Target: Beta-lactamase hydrolase-like protein phosphatase-like domain-containing protein, from Alphaproteobacteria (residues without a prefix are the target's): MRIKRLNGMFTVATQVDLAKIGKIAETGYKAIVCNRPDGEGADQPGFEEMSKIARDLGLRTVYTPIALTGATEKDHAAFARVLEDMPKPILAY

Starting binder, an antibody Fv (H: heavy chain, L: light chain, each numbered sequentially): VH: QVQLRESGPGLVKPSQTLSLTCTVSGDSIAGFFLSWNWIRQRPGRGLEWIGYILYNGITNYNPSLRSRIAISLETAKNQLSLRLSSVSAADTAIYYCARRQYDETDIDATFGFDFWGQGTLVTVSS VL: DIQMTQSPSSLSASVGDRVTITCRASHNIENYLNWYQQKPGKAPKLLIYAASNLLSGVPSRFSGSGSRTDFTLTISSLQPEDFAAYYCQQDLILPYTFGQGTRLEIK

All structures and binding effects described here are computed predictions; nothing has been measured in a laboratory.

## Variant 1: H:L54I + H:T105E + H:I107L

This variant changes one residue in CDR-H2 (H:L54I) and two in CDR-H3 (H:T105E and H:I107L). Together they are predicted to stabilize the complex, and all three mutations are carried forward. H:Leu54 rests on Glu26, while H:Ile54 sits against Gly28. H:Glu105 keeps the backbone pairing with Ile3 but loses a backbone H-bond to Arg2. H:Leu107 keeps its backbone pairing with Met1 and now touches Ile3 and Thr27 as well as Met1 and Ile24, giving up Lys23. The wider nonpolar contact of H:Leu107 probably helps, but the three mutations are not separated here.

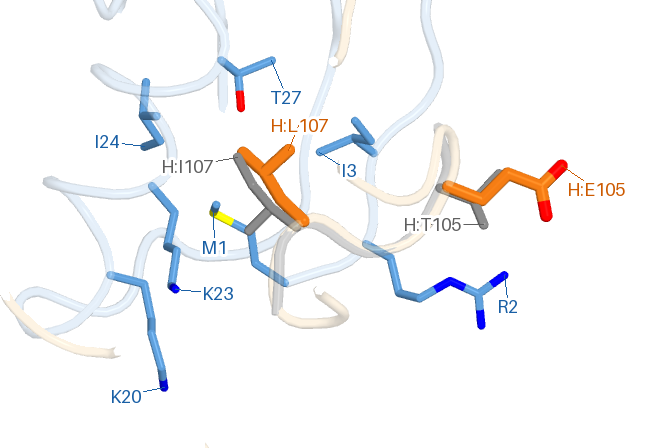
H:I107L and H:T105E beside target residues Met1, Arg2, Ile3, Lys20, Lys23, Ile24 and Thr27, with the old side chains gray, the new ones orange and the target blue. Dashes in these pictures mark polar contacts in a single prediction; the description keeps to bonds found in a majority of the models.

## Variant 2: L:Y32D

The single mutation L:Y32D, in CDR-L1, is predicted to stabilize the complex by a large margin, and it joins the running best. L:Tyr32 lies against Lys20 and Lys23; L:Asp32 forms salt bridges with both. A negative charge suits this pair of lysines better than a neutral ring, which likely accounts for the gain. It outweighs some losses nearby: L:Glu30 gives up its salt bridge with Lys20, and H:Asp108 comes close to the like-charged Asp17.

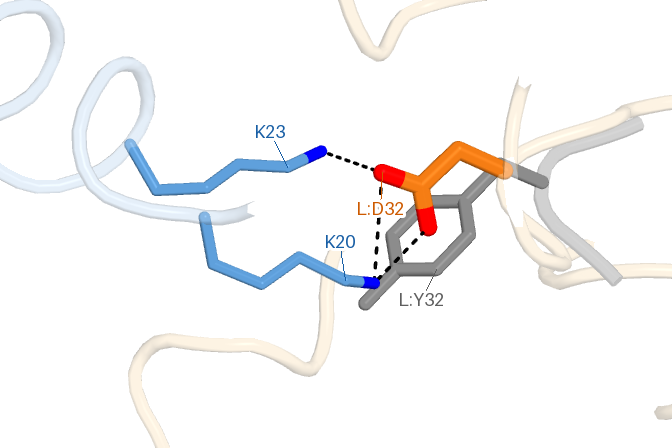
L:Y32D beside target residues Lys20 and Lys23.

## Variant 3: H:D106H + L:D91Y + L:L92G

One mutation falls in CDR-H3 (H:D106H) and two in CDR-L3 (L:D91Y and L:L92G). The variant is much less likely to bind, by the model, so the running best stands. L:Asp91 holds Lys23 through a backbone H-bond and a salt bridge, and L:Tyr91 leaves only a glancing contact. L:Leu92 covers Lys20, whereas L:Gly92 has no side chain to do so. H:His106 gains contact with Arg2, but H:Leu107 and H:Asp108 both lose their H-bonds to Met1. Losing a negative charge beside Lys23 is a plausible part of the cause, though the mutations cannot be ranked.

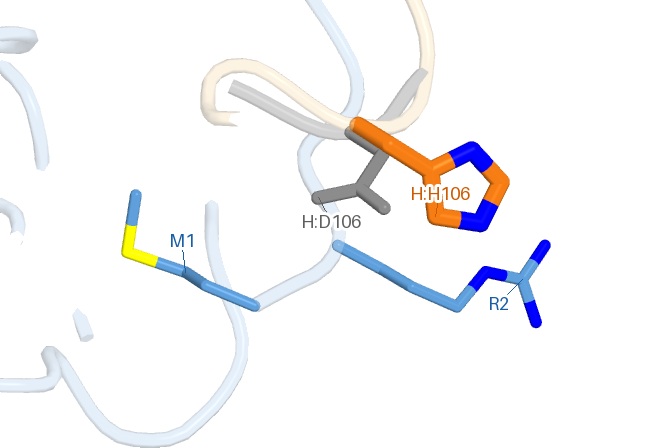
H:D106H beside target residues Met1 and Arg2.

## Variant 4: H:N56S

H:N56S shortens a polar side chain in CDR-H2. With this mutation the modelled interaction gets weaker, and H:Asn56 is retained. The direct change is small: H:Asn56 grazes Gly28 and Lys30, and H:Ser56 grazes only Lys30. Elsewhere, H:Ser35 gains an H-bond to Glu26 and H:Phe33 a backbone pairing with Thr27, while H:Leu107 loses its contact with Lys23. These contacts do not clearly explain the result.

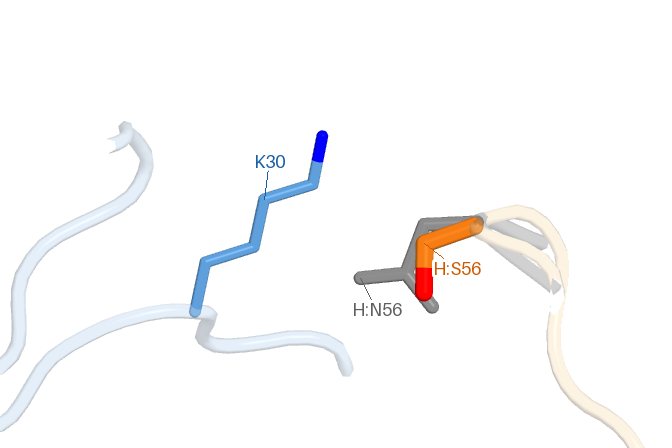
H:N56S beside target residue Lys30, with the old binder laid onto the new pose.

## Variant 5: H:R100K + L:L92A + L:Y96K

Here H:R100K alters CDR-H3, while L:L92A and L:Y96K alter CDR-L3. The combination is predicted to destabilize the complex and is not kept. H:Arg100 makes a salt bridge with Glu26 despite sitting near the like-charged Lys23; H:Lys100 keeps the unfavorable neighbor and loses the salt bridge. L:Lys96 makes its own salt bridge with Glu26, replacing the H-bond and contact of L:Tyr96. L:Ala92 no longer covers Lys20. Charge at Glu26 is therefore partly preserved, and the loss may owe more to reduced contact, although no single mutation can be blamed.

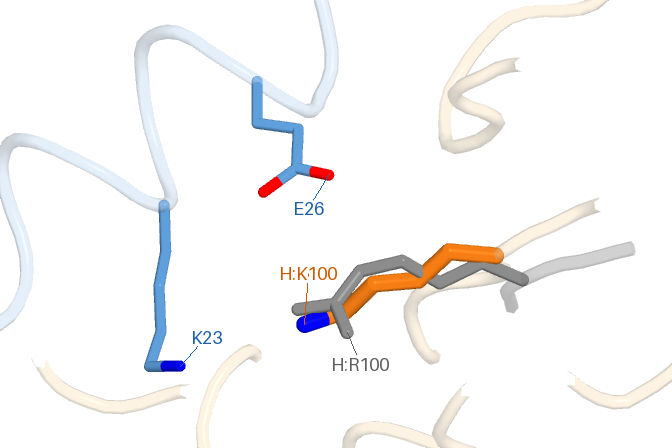
H:R100K beside target residues Lys23 and Glu26.

## Variant 6: H:F33S + H:T110K + L:D32E

H:F33S lies in CDR-H1, H:T110K in CDR-H3 and L:D32E in CDR-L1. By the model, this variant is far less likely to bind than the running best, which remains unchanged. H:Phe33 fills a patch formed by Ile3, Arg5 and Thr27; H:Ser33 has only a backbone pairing with Thr27. H:Lys110 puts a positive charge near Lys23, and L:Glu32 bridges Lys23 but no longer Lys20. The small, polar serine is a poor substitute for an aromatic ring on this patch, but all three mutations may contribute.

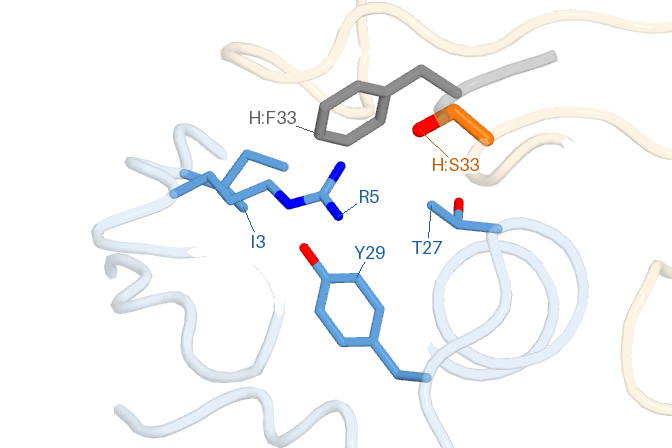
H:F33S beside target residues Ile3, Arg5, Thr27 and Tyr29.

## Variant 7: H:E105L

H:E105L replaces a charged CDR-H3 side chain with a nonpolar one. Alone, it is predicted to destabilize the complex strongly, so H:Glu105 stays. The backbone pairing with Ile3 survives, which points to the side chain rather than the backbone. Losing a negative charge near the target's basic Arg2 is a possible reason, though the running best shows no direct contact between the two. H:Leu107 also loses contact with Lys23, and L:Glu30 with Ala19.

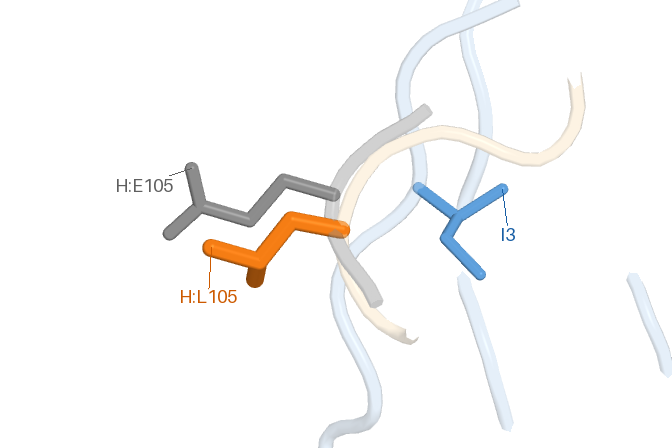
H:E105L beside target residue Ile3.

## Variant 8: H:E104T + L:L92F + L:Y96Q

This variant joins H:E104T in CDR-H3 with L:L92F and L:Y96Q in CDR-L3. The modelled interaction gets much weaker, and none of the three is adopted. H:Thr104 touches Ile3 as lightly as H:Glu104 does, and L:Phe92 still covers Lys20. The clearest direct loss is at L:96, where the tyrosine's H-bond and broad contact with Glu26 shrink to a marginal touch by glutamine. That loss is a reasonable suspect, but the variant does not isolate it.

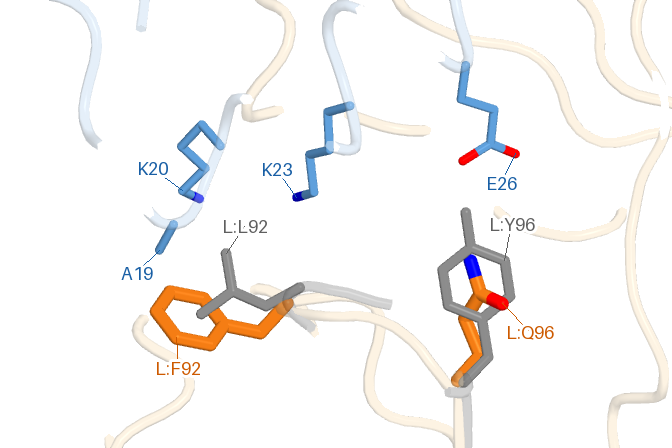
L:L92F and L:Y96Q beside target residues Ala19, Lys20, Lys23 and Glu26, with the old binder laid onto the new pose.

## Variant 9: H:I54L + H:L107I + L:D32Y

H:I54L in CDR-H2, H:L107I in CDR-H3 and L:D32Y in CDR-L1 each restore the starting residue. The model predicts a large loss of binding, and the running best keeps its own residues. H:Leu54 regains firm contact with Glu26, but H:Ile107 loses Ile3 and Thr27. L:Tyr32 offers an H-bond to Lys20 and contact with Lys23 in place of two salt bridges. New salt bridges from H:Glu105 to Arg2, and from H:Asp108 and L:Glu30 to Lys20, do not compensate. Removing the charge at L:32 fits the drop, in line with that mutation's effect when made alone.

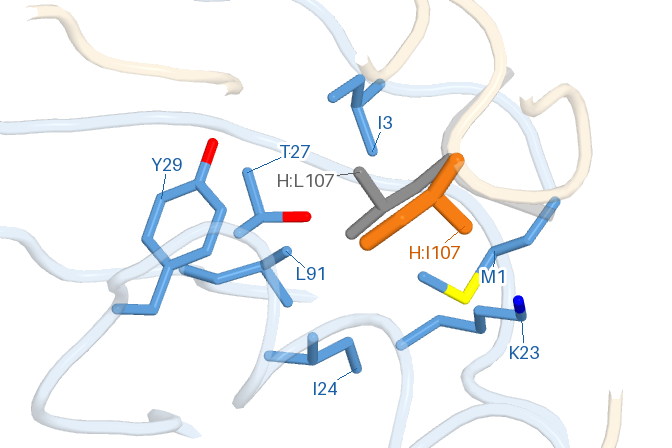
H:L107I beside target residues Met1, Ile3, Lys23, Ile24, Thr27, Tyr29 and Leu91.

## Variant 10: H:I54N + H:E105T + L:D32Y

The mutations are H:I54N in CDR-H2, H:E105T in CDR-H3 and L:D32Y in CDR-L1. This variant is less likely to bind, by the model, and is set aside. H:Asn54 gains H-bonds to the backbone of Ala25 and Glu26, where H:Ile54 has only light contacts. H:Thr105 retains the pairing with Ile3 but not the negative charge, and L:Tyr32 touches Lys20 and Lys23 without a salt bridge. Two negative charges disappear from a lysine- and arginine-rich area, which may cost more than the new H-bonds return.

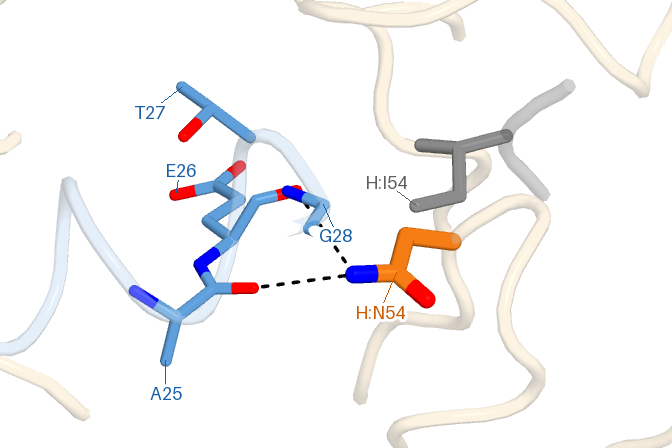
H:I54N beside target residues Ala25, Glu26, Thr27 and Gly28.

## Variant 11: H:F32M + H:I58H + L:E30R

H:F32M sits in CDR-H1, H:I58H in CDR-H2 and L:E30R in CDR-L1. As a set they are predicted to stabilize the complex, and all three enter the running best. H:Met32 stays against Tyr29 and Pro89 and adds Gly28, while leaving Arg5 and Thr27. H:His58 makes only slight contact with Ala25 and Leu57. L:Arg30 forms a salt bridge with Asp17, though it also lies near the like-charged Lys20. Nearby, H:Phe33 reaches Tyr29 and pairs with the backbone of Thr27, and H:Ser35 gains an H-bond to Glu26. The new salt bridge is a likely contributor, but the gain belongs to the set.

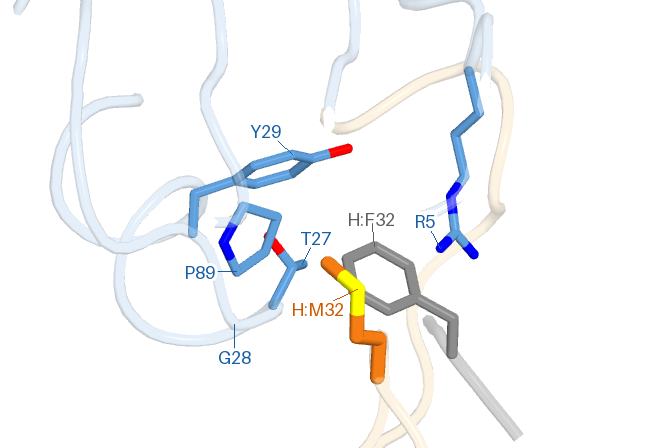
H:F32M beside target residues Arg5, Thr27, Gly28, Tyr29 and Pro89.

## Variant 12: H:L107A

H:L107A trims a nonpolar side chain in CDR-H3. By itself it is predicted to destabilize the complex, so H:Leu107 remains. The backbone pairing with Met1 is intact, but H:Ala107 touches only Met1, whereas H:Leu107 also covers Ile3 and Ile24. Lost nonpolar contact is the likely reason. L:Asp91 also loses its backbone H-bond to Lys23, while L:Asp32 gains a salt bridge there.

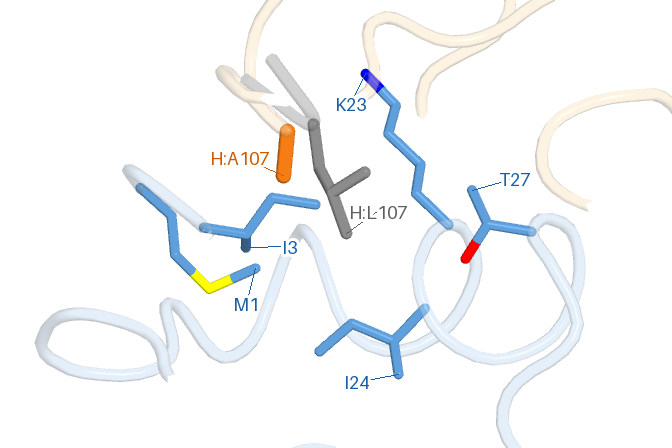
H:L107A beside target residues Met1, Ile3, Lys23, Ile24 and Thr27.

## Variant 13: H:I54Y + H:L107Y + H:D108M

H:I54Y changes CDR-H2; H:L107Y and H:D108M change neighboring positions in CDR-H3. The modelled interaction gets far weaker, and the running best is unaffected. The model finds no dependable placement for this variant, so its new contacts cannot be read. What is at stake is clear from the running best: H:Ile54 lies on Glu26, H:Leu107 covers Met1, Ile3 and Ile24, and H:Asp108 bonds to the backbone of Met1 and bridges Lys20. Methionine cannot replace that salt bridge, which may be part of the problem.

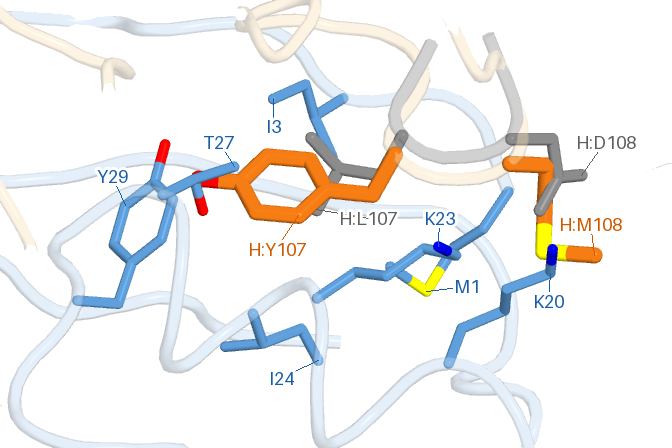
H:L107Y and H:D108M beside target residues Met1, Ile3, Lys20, Lys23, Ile24, Thr27 and Tyr29, with the variant laid onto the earlier design's pose.

## Variant 14: H:S35F + H:R100L + L:L92E

The mutations are H:S35F in CDR-H1, H:R100L in CDR-H3 and L:L92E in CDR-L3. The complex is predicted to be strongly destabilized, and the mutations are dropped. Again the binder's position is too uncertain to compare contacts. In the running best, H:Ser35 H-bonds to Glu26, H:Arg100 forms a salt bridge with it, and L:Leu92 lightly touches Ala19, Lys20 and Lys23. Phenylalanine and leucine cannot make those polar links to Glu26, a plausible but unisolated cause.

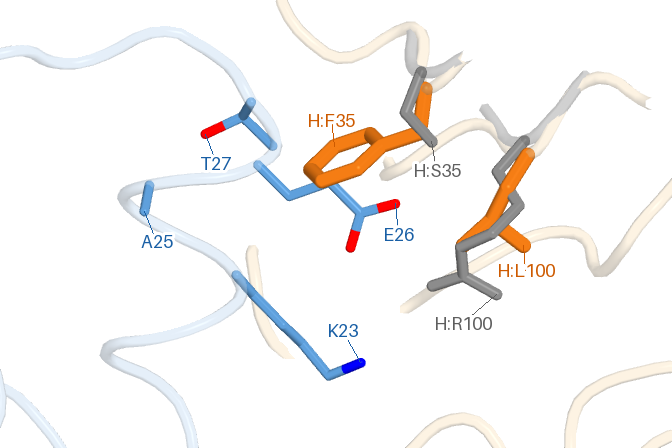
H:S35F and H:R100L beside target residues Lys23, Ala25, Glu26 and Thr27, with the variant laid onto the earlier design's pose.

## Variant 15: H:N56S

H:N56S returns in CDR-H2, now on a running best that carries H:Met32, H:His58 and L:Arg30. This time it leaves predicted binding essentially unchanged, and H:Asn56 is kept. H:Asn56 rests on Lys30, while H:Ser56 only grazes it. The earlier test of this mutation gives a loss, so its effect appears to depend on the surrounding design; the contacts do not show why.

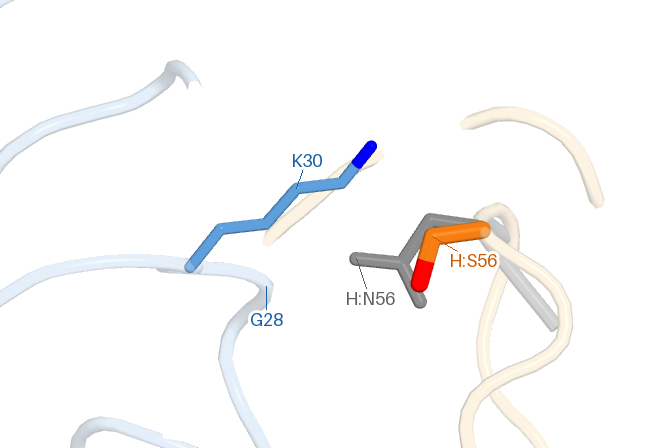
H:N56S beside target residues Gly28 and Lys30.

## Variant 16: H:I54N + H:L107I + L:R30E

This variant combines H:I54N in CDR-H2, H:L107I in CDR-H3 and L:R30E in CDR-L1. It is predicted to destabilize the complex, and the running best holds. H:Asn54 again bonds to the backbone of Ala25 and Glu26. H:Ile107 trades contact with Ile3 for Lys23 and Thr27. L:Glu30 exchanges the salt bridge with Asp17 for one with Lys20, and now sits near the like-charged Asp17. H:Tyr55 also loses an H-bond to the backbone of Gly28. With gains and losses this mixed, the contacts do not single out a cause.

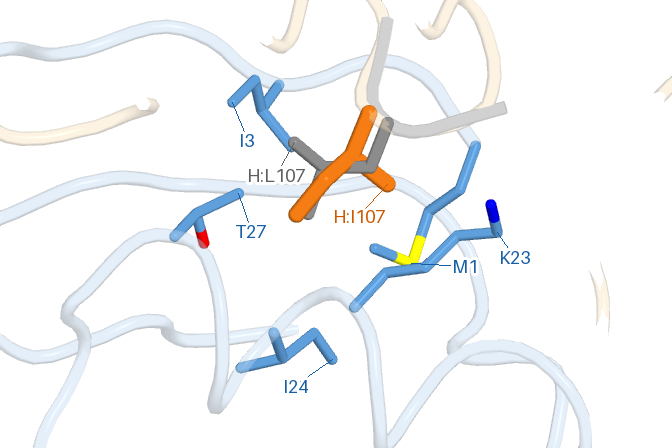
H:L107I beside target residues Met1, Ile3, Lys23, Ile24 and Thr27.

## Variant 17: H:S35R + H:N56D + L:D32W

H:S35R is in CDR-H1, H:N56D in CDR-H2 and L:D32W in CDR-L1. By the model, binding becomes much less likely, and nothing is carried forward. The predicted pose is unreliable, so the new side chains cannot be assigned contacts. They replace H:Ser35 at Glu26, H:Asn56 at Lys30 and L:Asp32 in its salt bridge with Lys20. Tryptophan cannot supply that last charge, which may contribute.

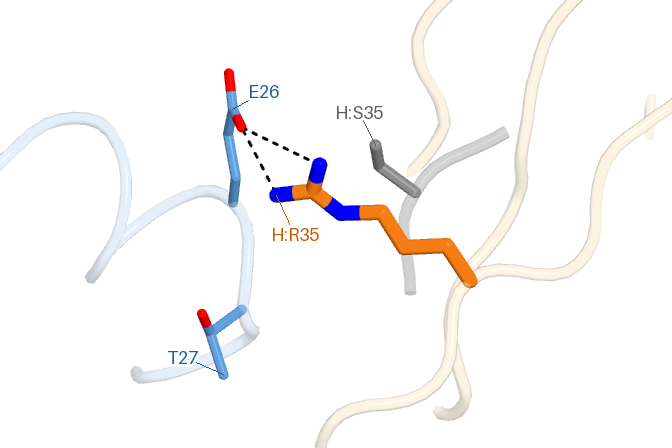
H:S35R beside target residues Glu26 and Thr27.

## Variant 18: H:M32Q + H:L34H + L:D91E

H:M32Q and H:L34H fall in CDR-H1, and L:D91E in CDR-L3. The modelled interaction gets much weaker, and the running best is kept. H:Met32 covers Gly28, Tyr29 and Pro89, but H:Gln32 only grazes Arg5. H:His34 touches Glu26 as faintly as H:Leu34 does. L:Glu91 replaces a backbone H-bond to Lys23 with a salt bridge, so the charge match there is not lost. Swapping a nonpolar side chain for a polar one at H:32 is the most visible direct loss, though its share is unknown.

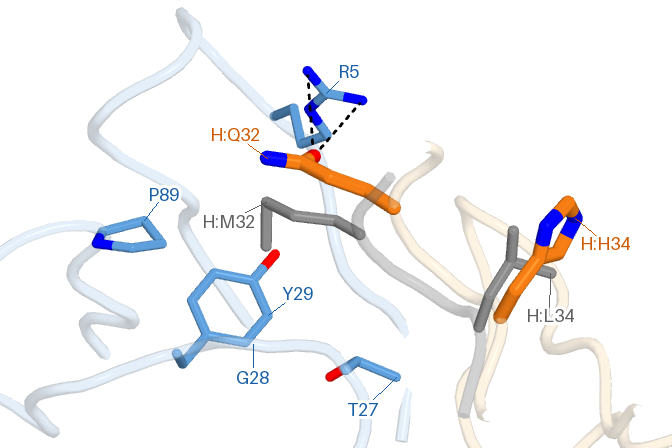
H:M32Q and H:L34H beside target residues Arg5, Thr27, Gly28, Tyr29 and Pro89.

## Final design

The best design is the product of variants 1, 2 and 11, with H:F32M, H:L54I, H:I58H, H:T105E, H:I107L, L:E30R and L:Y32D. It is predicted to bind far better than the starting design.

Final binder: VH: QVQLRESGPGLVKPSQTLSLTCTVSGDSIAGMFLSWNWIRQRPGRGLEWIGYIIYNGHTNYNPSLRSRIAISLETAKNQLSLRLSSVSAADTAIYYCARRQYDEEDLDATFGFDFWGQGTLVTVSS VL: DIQMTQSPSSLSASVGDRVTITCRASHNIRNDLNWYQQKPGKAPKLLIYAASNLLSGVPSRFSGSGSRTDFTLTISSLQPEDFAAYYCQQDLILPYTFGQGTRLEIK

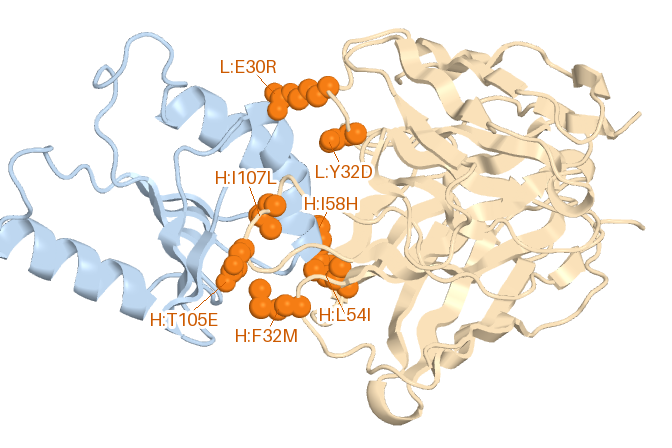
The whole final complex, with the target pale blue, the binder pale orange and the side chains that differ from the start shown as orange spheres.

## What this target wants from a binder

The predictions favor negative charge facing the target's basic residues. L:32 is the clearest case: aspartate beats tyrosine on its own by a large margin, and glutamate, tyrosine and tryptophan all appear only in weaker combinations. H:105 favors glutamate over leucine, also on its own. H:Asp108 and L:Asp91 serve Lys20 and Lys23, but their replacements are tested only in company. At L:30, arginine can pair with Asp17 and glutamate with Lys20; arginine belongs to the better set.

The nonpolar patch around Met1, Ile3 and Ile24 wants leucine at H:107. Alanine alone is worse, and isoleucine and tyrosine occur only in losing combinations. Phenylalanine at H:33 and a nonpolar residue at H:32 look suitable, while serine and glutamine, respectively, accompany large losses.

Glu26 is best met by a cluster of H:Ser35, H:Arg100, H:Tyr102 and L:Tyr96. Bulky residues at H:35, and lysine or leucine at H:100, are better avoided, with the caution that none is tested alone. Leucine at L:92 also outlasts every replacement, always in mixed variants.

Other positions teach less. H:N56S is harmful in one background and neutral in another, the separate effects at H:54 and H:58 are unresolved, and extra H-bonds from H:Asn54 do not rescue either variant that has them. Overall, the predictions favor matching charge at the lysines and Glu26, keeping the nonpolar patch covered, and not judging a mutation by its count of new contacts.